# Tuning a minibinder against a Mucilaginibacter protein

The surface covered by the binder was mostly helical, with a mixture of charged and nonpolar side chains and an adjoining loop. It belonged to a Mucilaginibacter protein annotated as a viral A-type inclusion protein, possibly as one domain of it. All structures and binding effects described here were computed, and none was measured.

Target sequence: MKKLLAAAIVSMLFFSCADPQKQEKELLDQVIAKHDSVMAKNEQVERANIQLDTLLKTGVLANNDSTATKLIKGQEEAMEKMEDWMHKFDAENKGKSHDAIMAYLTDQKKQIEAIDKDFDAVITATNNYKKSLIKK

Starting binder, 79 residues: SPAEEEERQFYLTLLAKAVGRLRRLMDPPPERERLLELAERVEGGEASAEEARRAYEAVAAAVERRMAEIRRQMERHNQ

In silico complex, binder last:
């Protein structure tokens, strides 16, 4: 009886250990979900970037406004990082071992989370700058 | 007119940003080179607001198609 119960327990543990493709898909799903969330922020930043850059180029904002210039550059850098990440991202992972795929996706998740923080920072800075224009 | 000049500057700004995206996202040289040549003519000349708008729309459409391709590849491999 004890040997039959031990065999059943080992079989259940073995099934859990034998599902690496599910782990890969779940992590890939998390990476793509974070990407989609950041894309909504990207759309907001792109609109603000076009607006501010146009105001500088038409002379409505002073050409020497260093706050506006730094803000526009930071917005562009965040959007460029997002596009570069999307262009380089390998969702297929053909020919890689399970350990290599998990390491890759873990690193990519870290990268998209860092880009998300960059977007949050430029959104906050953009909102603060817009408020400063209204008070003037 | 001041309104036309403002519209012209708006589309030239959009074109410049779309060109930057085109360079980063499109690999095949013939289509990319054709669109870059169009943008260069418009940016370097005395293009009207309408000409700047048409150039922007052409470059932006190519960028949008490329972005849609990338997104489809991500979704297909997520199955």
């Amino acid at each position: 009886m004890k040997k039959l119960l031990a065999a059943a327990i080992v079989s259940m543990l073995f099934f859990s250990c034998a599902d690496p493709q599910k782990q890969e898909k779940e992590l890939l799903d998390q990476v793509i979900a974070k990407h989609d969330s950041v894309m909504a922020k990207n759309e907001q930043v792109e609109r603000a970037n076009i607006q501010l850059d146009t105001l500088l180029k038409t002379g409505v904002l002073a050409n020497n406004d260093s706050t506006a210039t730094k803000l526009i550059k930071g917005q562009e850098e965040a959007m460029e990082k997002m596009e570069d990440w999307m262009h380089k991202f390998d969702a297929e992972n053909k020919g890689k071992s399970h350990d290599a795929i998990m390491a890759y996706l873990t690193d990519q998740k870290k990268q998209i989370e860092a880009i998300d923080k960059d977007f949050d920072a430029v959104i906050t800075a953009t909102n603060n700058y817009k408020k400063s224009l209204i008070k003037k | 007119s001041p309104a036309e000049e403002e519209e012209r500057q708006f589309y030239l700004t959009l074109l410049a940003k779309a060109v930057g995206r085109l360079r980063r996202l499109m690999d095949p040289p013939p289509e990319r080179e054709r669109l870059l040549e169009l943008a260069e003519r418009v940016e370097g000349g005395e293009a009207s607001a309408e000409e700047a708008r048409r150039a922007y729309e052409a470059v932006a459409a190519a960028v949008e198609r490329r972005m849609a391709e990338i997104r489809r590849q991500m979704e297909r491999h997520n199955q």

Each round changed the current lead, initially this starting binder, and was judged against it.

## Round 1

Per the model, Arg21→Asn with Leu25→Ala probably lowered affinity sharply. The binder's Arg21 had formed salt bridges with target Glu46 and Glu83, while its Leu25 lay against Glu83. The variant could not be placed reliably, but losing charge and reach beside these acids was a plausible cause.

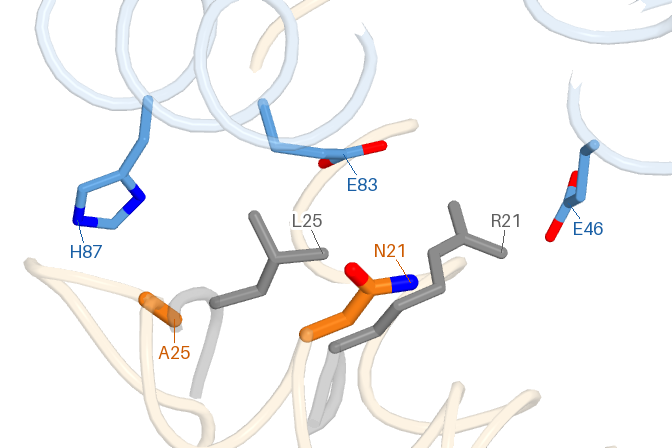
Arg21→Asn and Leu25→Ala near target Glu46, Glu83 and His87, with old side chains gray, new ones orange and target residues blue. Throughout, dashed lines are the polar contacts of just the one model drawn; the text goes by what most predictions agree on, which may be fewer bonds.

## Round 2

Leu14→Ile, Arg21→Tyr and His77→Ile made predicted binding much weaker. Leu14 had rested on target Ile50, and His77 on target Ala91 and Glu92. No dependable pose emerged. Tyrosine, though large, could not replace arginine's salt bridges, which may have contributed.

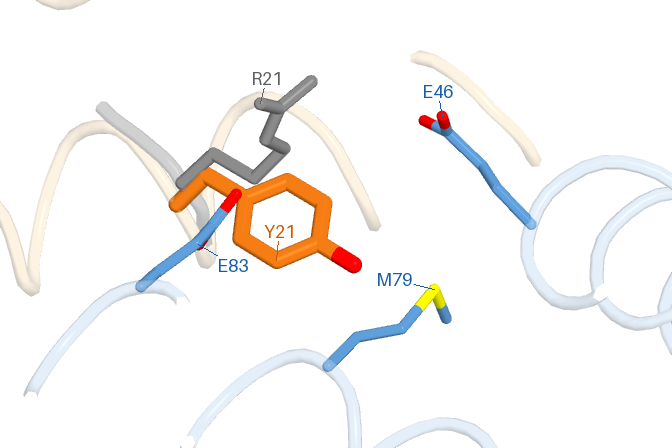
Arg21→Tyr, overlaid on the earlier pose, near target Glu46, Met79 and Glu83.

## Round 3

The Asp27→Gly, Glu37→Arg and His77→Phe variant was assessed, and the computed verdict was inconsequential. Asp27 had only grazed target His87, and neither residue at binder position 37 made lasting contact. Phenylalanine occupied histidine's place against target Ala91 and Glu92, so the interface hardly altered. The starting binder remained the lead.

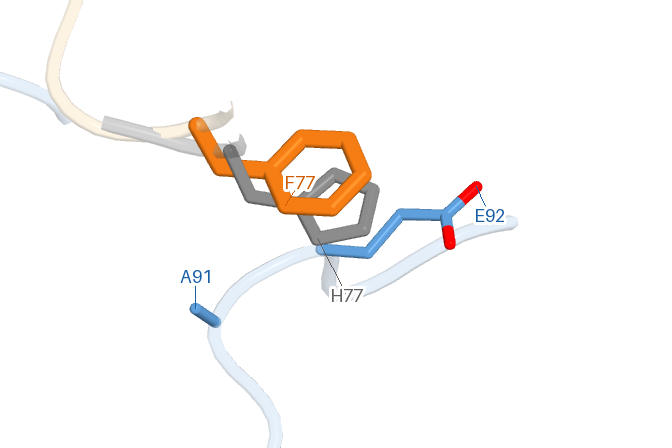
His77→Phe beside target Ala91 and Glu92.

## Round 4

With Arg21→Glu, Arg24→Lys and His77→Phe, the modelled grip was far looser than before. Arg24 had paired with target Glu80 and Glu83, next to the bridges from Arg21. The new pose was uncertain, but a glutamate facing these acids would be expected to repel them.

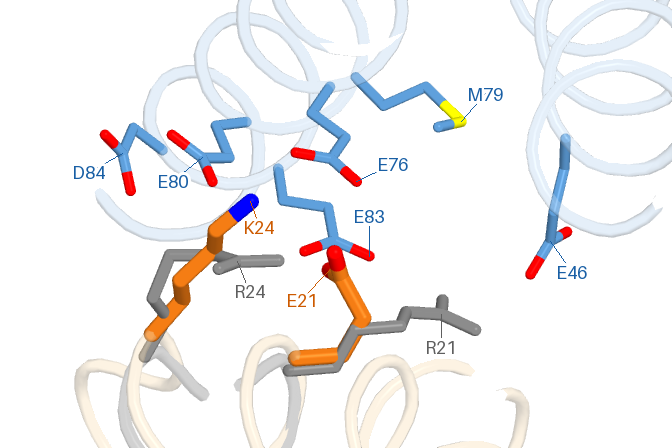
Arg21→Glu and Arg24→Lys, overlaid on the earlier pose, near target Glu46, Glu80, Glu83 and Asp84.

## Round 5

After Thr13→Asn and Met74→Leu, predicted binding was tentatively reduced, and no trustworthy pose was found. Thr13 had touched target Asp53, and Met74 had nestled against target His35, Trp85 and Phe89. Branched leucine may have fitted those rings less well than flexible methionine, although neither change was tested alone.

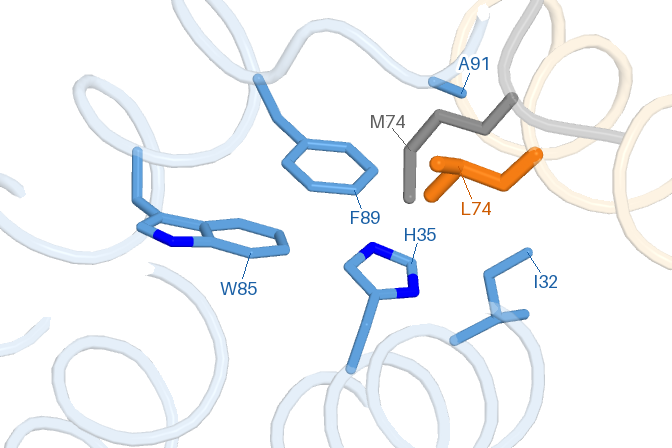
Met74→Leu near target Ile32, His35, Trp85 and Phe89.

## Round 6

For Gln9→His, Lys17→Val and His77→Lys, the computed outcome against the current lead was a large loss. Gln9 had contacted target Thr58. Lys17 had hydrogen-bonded to target Asn49, lain along Ile50 and formed salt bridges with Asp53 and Glu76. Valine could supply none of those polar interactions, a likely liability, though the variant's position was unresolved.

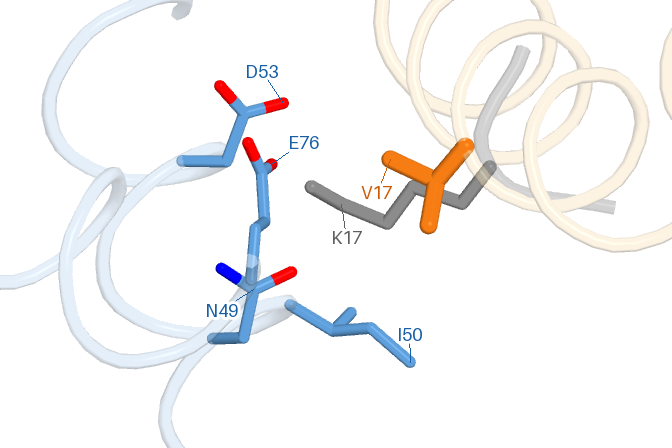
Lys17→Val near target Asn49, Ile50, Asp53 and Glu76.

## Round 7

Phe10→Tyr, Leu25→Phe and His77→Phe probably raised affinity, according to the model, and all three entered the lead. Binder residue 25 shifted from target Glu83 to His87, which the binder's Met26 now also touched, while its Arg66 lost a hydrogen bond to that histidine. Tyr10 still only skimmed target Ile50 and Thr54, and Phe77 kept its predecessor's partners. Extra packing around His87 may have helped, but no single change could be credited.

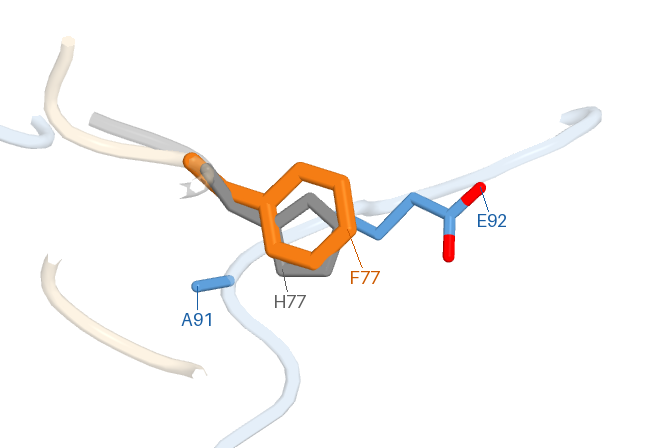
His77→Phe against target Ala91 and Glu92.

## Round 8

Gln9→Glu, Met26→Val and Met67→Lys made modelled binding weaker. Binder position 9 had no stable partner before or after. Val26 gave up most of methionine's contact with target His87 and Lys88, and Lys67 merely brushed target Met39 and Met86, where Met67 had packed against the latter. Thinner packing at both sites was a reasonable explanation.

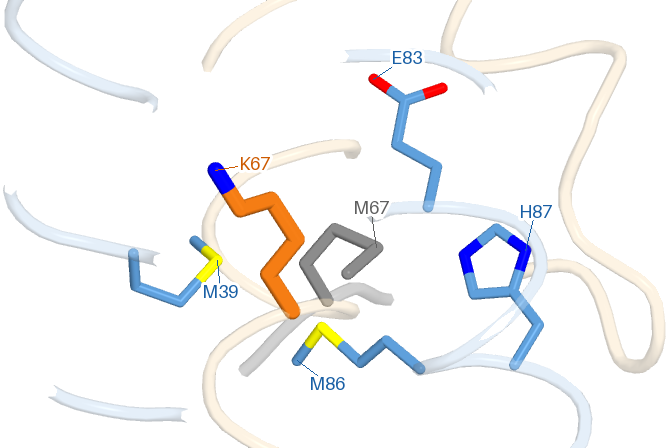
Met67→Lys near target Met39, Glu83, Met86 and His87.

## Round 9

For Leu14→Trp, Arg24→Lys and Arg71→Phe, the predicted verdict was strongly detrimental. In the lead, Leu14 met target Ile50, Arg24 bridged target Glu80 and Asp84, and Arg71 lay on target Met86. Tryptophan may have crowded the interface, or lysine may have paired less well than arginine. Without a credible pose, these possibilities could not be separated.

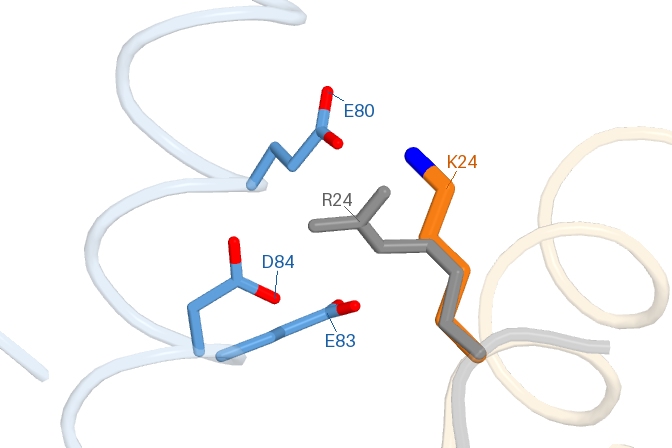
Arg24→Lys near target Glu80, Glu83 and Asp84.

## Round 10

The Asn78→Phe variant had a tighter predicted grip and became the lead. Asparagine had touched target Asp29 and Ile32 and made a backbone hydrogen bond to Lys25. Phenylalanine instead lay against target Glu24, Lys25 and Leu28. Nearby, the binder's Phe77 traded target Glu92 for Leu28, its Arg71 gained His35, and its Met74 gained Trp85. This lone change apparently buried more nonpolar surface and reseated the end of the binder.

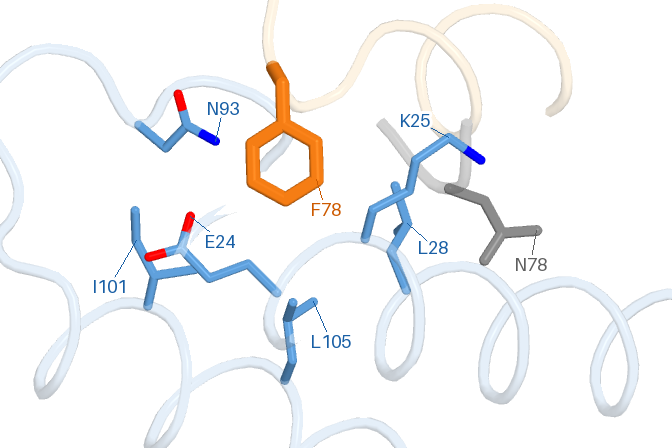
Asn78→Phe, with the old binder overlaid on the new pose, near target Glu24, Lys25, Leu28 and Ile101.

## Round 11

Following Arg24→His, Met26→Leu and Phe78→Tyr, computed binding appeared greatly reduced. Tyr78 kept phenylalanine's partners, and Leu26 kept target His87 while losing Lys88. His24 retained only a hydrogen bond to target Asp84, where arginine had formed salt bridges with Glu80 and Asp84. The shorter, mostly neutral histidine was therefore the chief suspect.

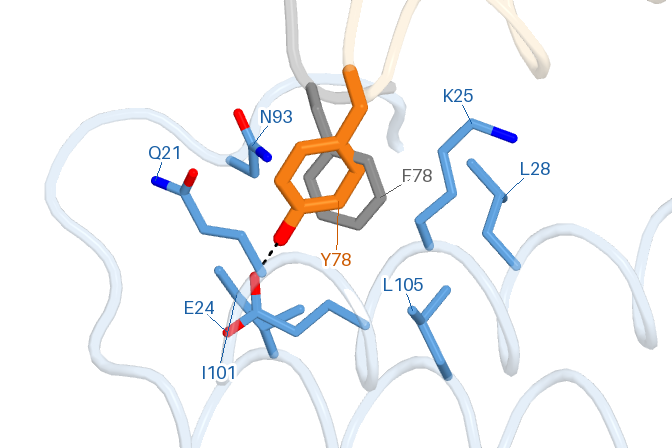
Phe78→Tyr near target Glu24, Lys25, Leu28 and Ile101.

## Round 12

The predicted outcome for Phe77→Lys, relative to the current lead, was a wash. By now Phe77 sat among target Leu28, Phe89, Ala91, Asn93, Ile101, Tyr104 and Leu105, whereas lysine only grazed Asp90 and Asn93. The contacts did not explain why losing so much packing cost so little. Phe77 was retained.

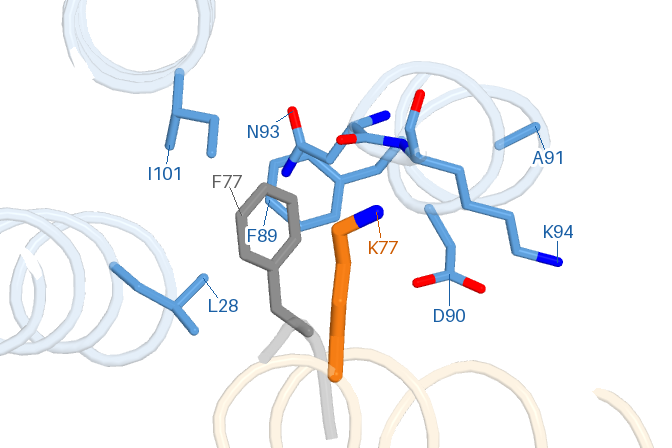
Phe77→Lys near target Leu28, Phe89, Asp90 and Asn93.

## Round 13

By the model's estimate, Phe25→Leu with Met67→Arg probably boosted affinity, and both were carried forward. Arg67 preserved the contact with target Met86, added Met39 and formed a salt bridge with Glu83. Arginine suited this mixed site, plausibly because its stem could lie along methionines while its tip reached the acid.

The restored Leu25 returned from target His87 to Glu83. The binder's Arg21 and Arg24 gained packing on target Glu46 and Glu83, respectively, while its Met26 left His87 and its Phe77 left Ile101.

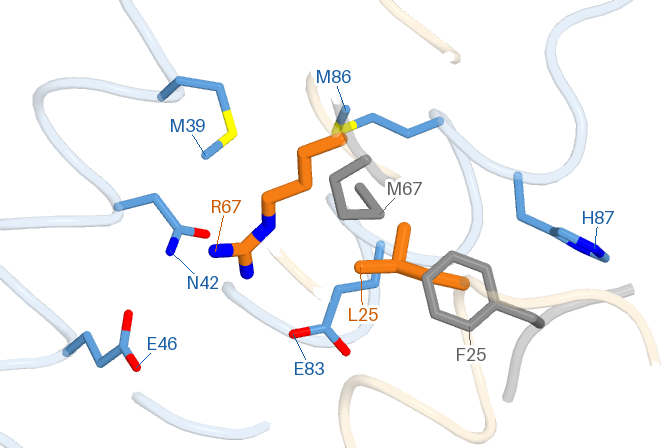
Met67→Arg and Phe25→Leu near target Met39, Glu83, Met86 and His87.

## Round 14

Phe77→Asn made expected binding weaker. Of the ring's largely nonpolar surroundings, asparagine kept only target Ala91, and the backbone hydrogen bond to Asn93 disappeared. The binder's Arg71 picked up target Asp36. Lost packing may have mattered, but lysine had been tolerated here in an earlier lead, so a ring was not shown to be essential.

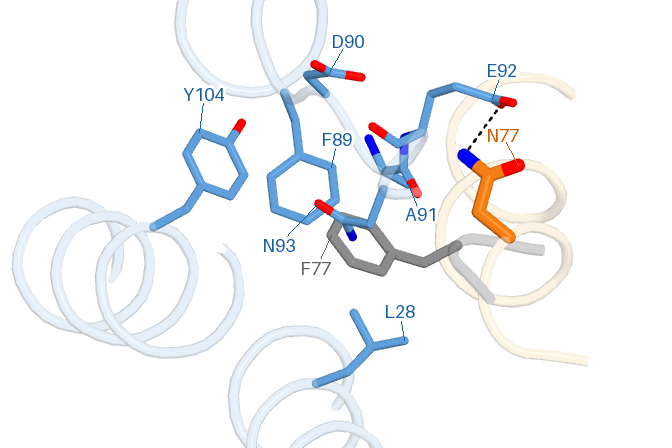
Phe77→Asn near target Leu28, Phe89, Ala91 and Tyr104.

## Round 15

Arg67→Asn received a computed verdict of severely detrimental. Asparagine kept target Met86 and hydrogen-bonded to His87, but lost Met39 and the Glu83 salt bridge. The binder's Arg21 and Arg24 also lost packing, and its Thr13 lost a hydrogen bond to target Lys57. New contacts from binder Tyr10, Leu25 and Met26 evidently did not compensate, suggesting that Arg67 helped position the wider interface.

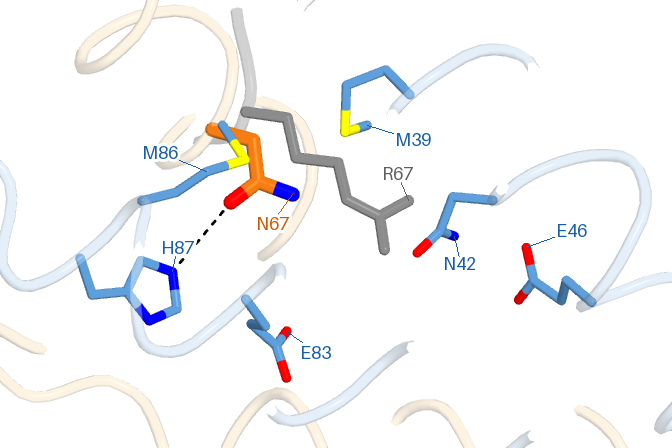
Arg67→Asn near target Met39, Glu83, Met86 and His87.

## Round 16

With Gly20→Pro and Pro29→Ser, the modelled grip was tighter than before, and both joined the lead. Gly20 had scarcely reached target Glu83, and neither new residue held any target contact. The binder's Arg71 gained target Asp36, but that had also happened in round 14, so contacts alone did not account for the result. Relocating a proline, which restricts the backbone, may have adjusted the binder's shape.

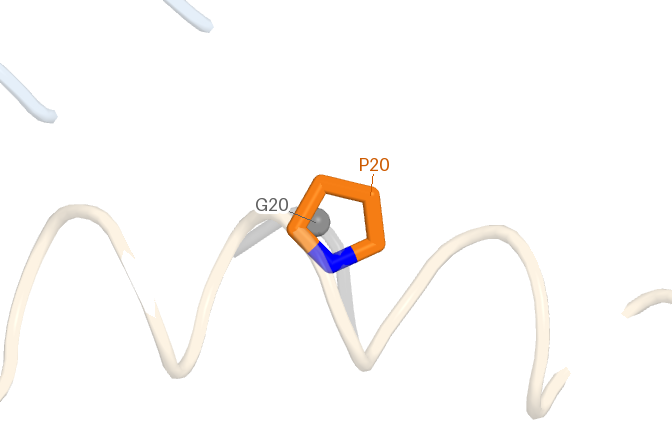
Gly20→Pro, with no target residue near enough to be drawn.

## Round 17

Binding after Arg67→His was provisionally predicted to be reduced. Histidine still lay against target Met39 and Met86 but made no salt bridge with Glu83. Because the packing partners survived, this single change pointed to the value of the charge pair. Lysine had not formed that bridge in round 8, so arginine's reach and shape probably mattered too.

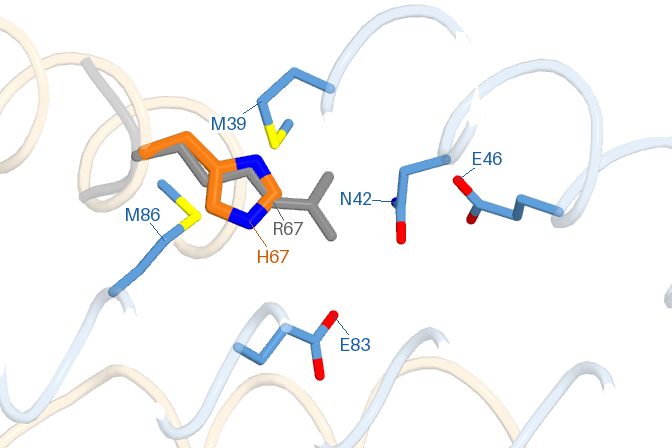
Arg67→His near target Met39, Glu83 and Met86.

## Round 18

For Lys17→Phe with Arg21→Met, the modelled outcome against the current lead was a heavy loss. Phe17 still packed against target Ile50 and Asp53, and Met21 against target Glu46 and Glu83. Gone were the hydrogen bond to target Asn49 and the salt bridges to Glu76, Glu46 and Glu83. Covering this surface was apparently insufficient without pairing its charges.

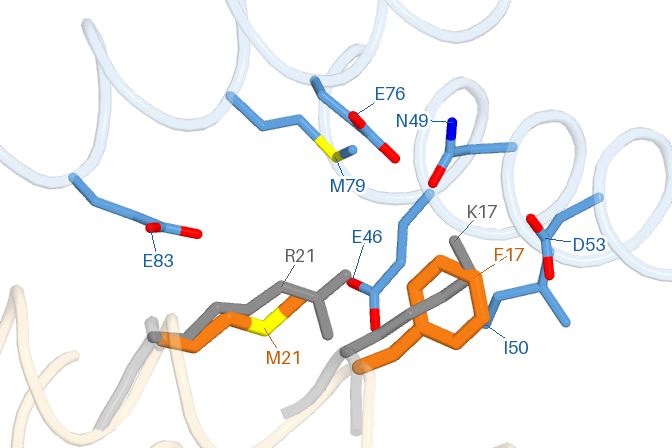
Lys17→Phe and Arg21→Met near target Glu46, Asn49, Asp53, Glu76 and Glu83.

## The resulting design

The best design was the lead from round 16. It carried Phe10→Tyr, Gly20→Pro, Pro29→Ser, Met67→Arg, His77→Phe and Asn78→Phe. Its predicted binding was far better than that of the start, and its interface was modelled with confidence.

Final sequence: SPAEEEERQYYLTLLAKAVPRLRRLMDPSPERERLLELAERVEGGEASAEEARRAYEAVAAAVERRRAEIRRQMERFFQ

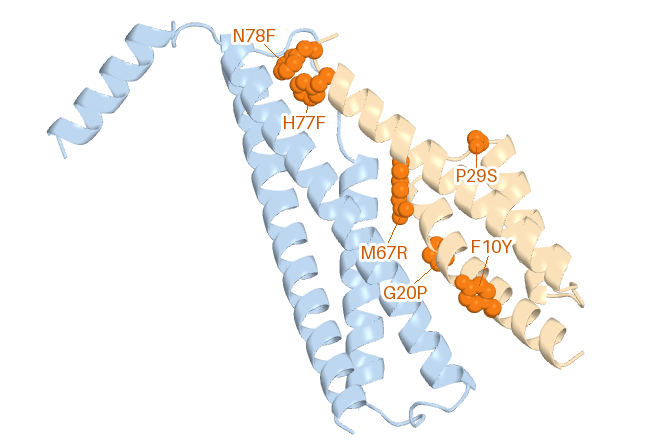
The whole final complex, with the target pale blue, the binder pale orange and side chains that differ from the start as orange spheres.

## What this target wants from a binder

The predictions favored long, positive side chains facing the target's acids: binder Lys17 toward Glu76, Arg21 toward Glu46 and Glu83, Arg24 toward Glu80 and Glu83, and Arg67 toward Glu83. The evidence was cleanest at position 67, which was changed alone. Every variant altering position 17, 21 or 24 fared much worse, though always with several changes at once.

They also favored nonpolar packing at the binder's end, most clearly Phe78 against target Leu28 and its neighbors. Phe77 filled the adjacent patch, although lysine was tolerated there. Binder Met74 against target Trp85 and Phe89, and Leu14 against target Ile50, seemed worth preserving on weaker evidence.

The predictions argued against neutral or acidic replacements for the key basic residues, against assuming that lysine could replace arginine, and against asparagine at binder positions 67, 77 and 78.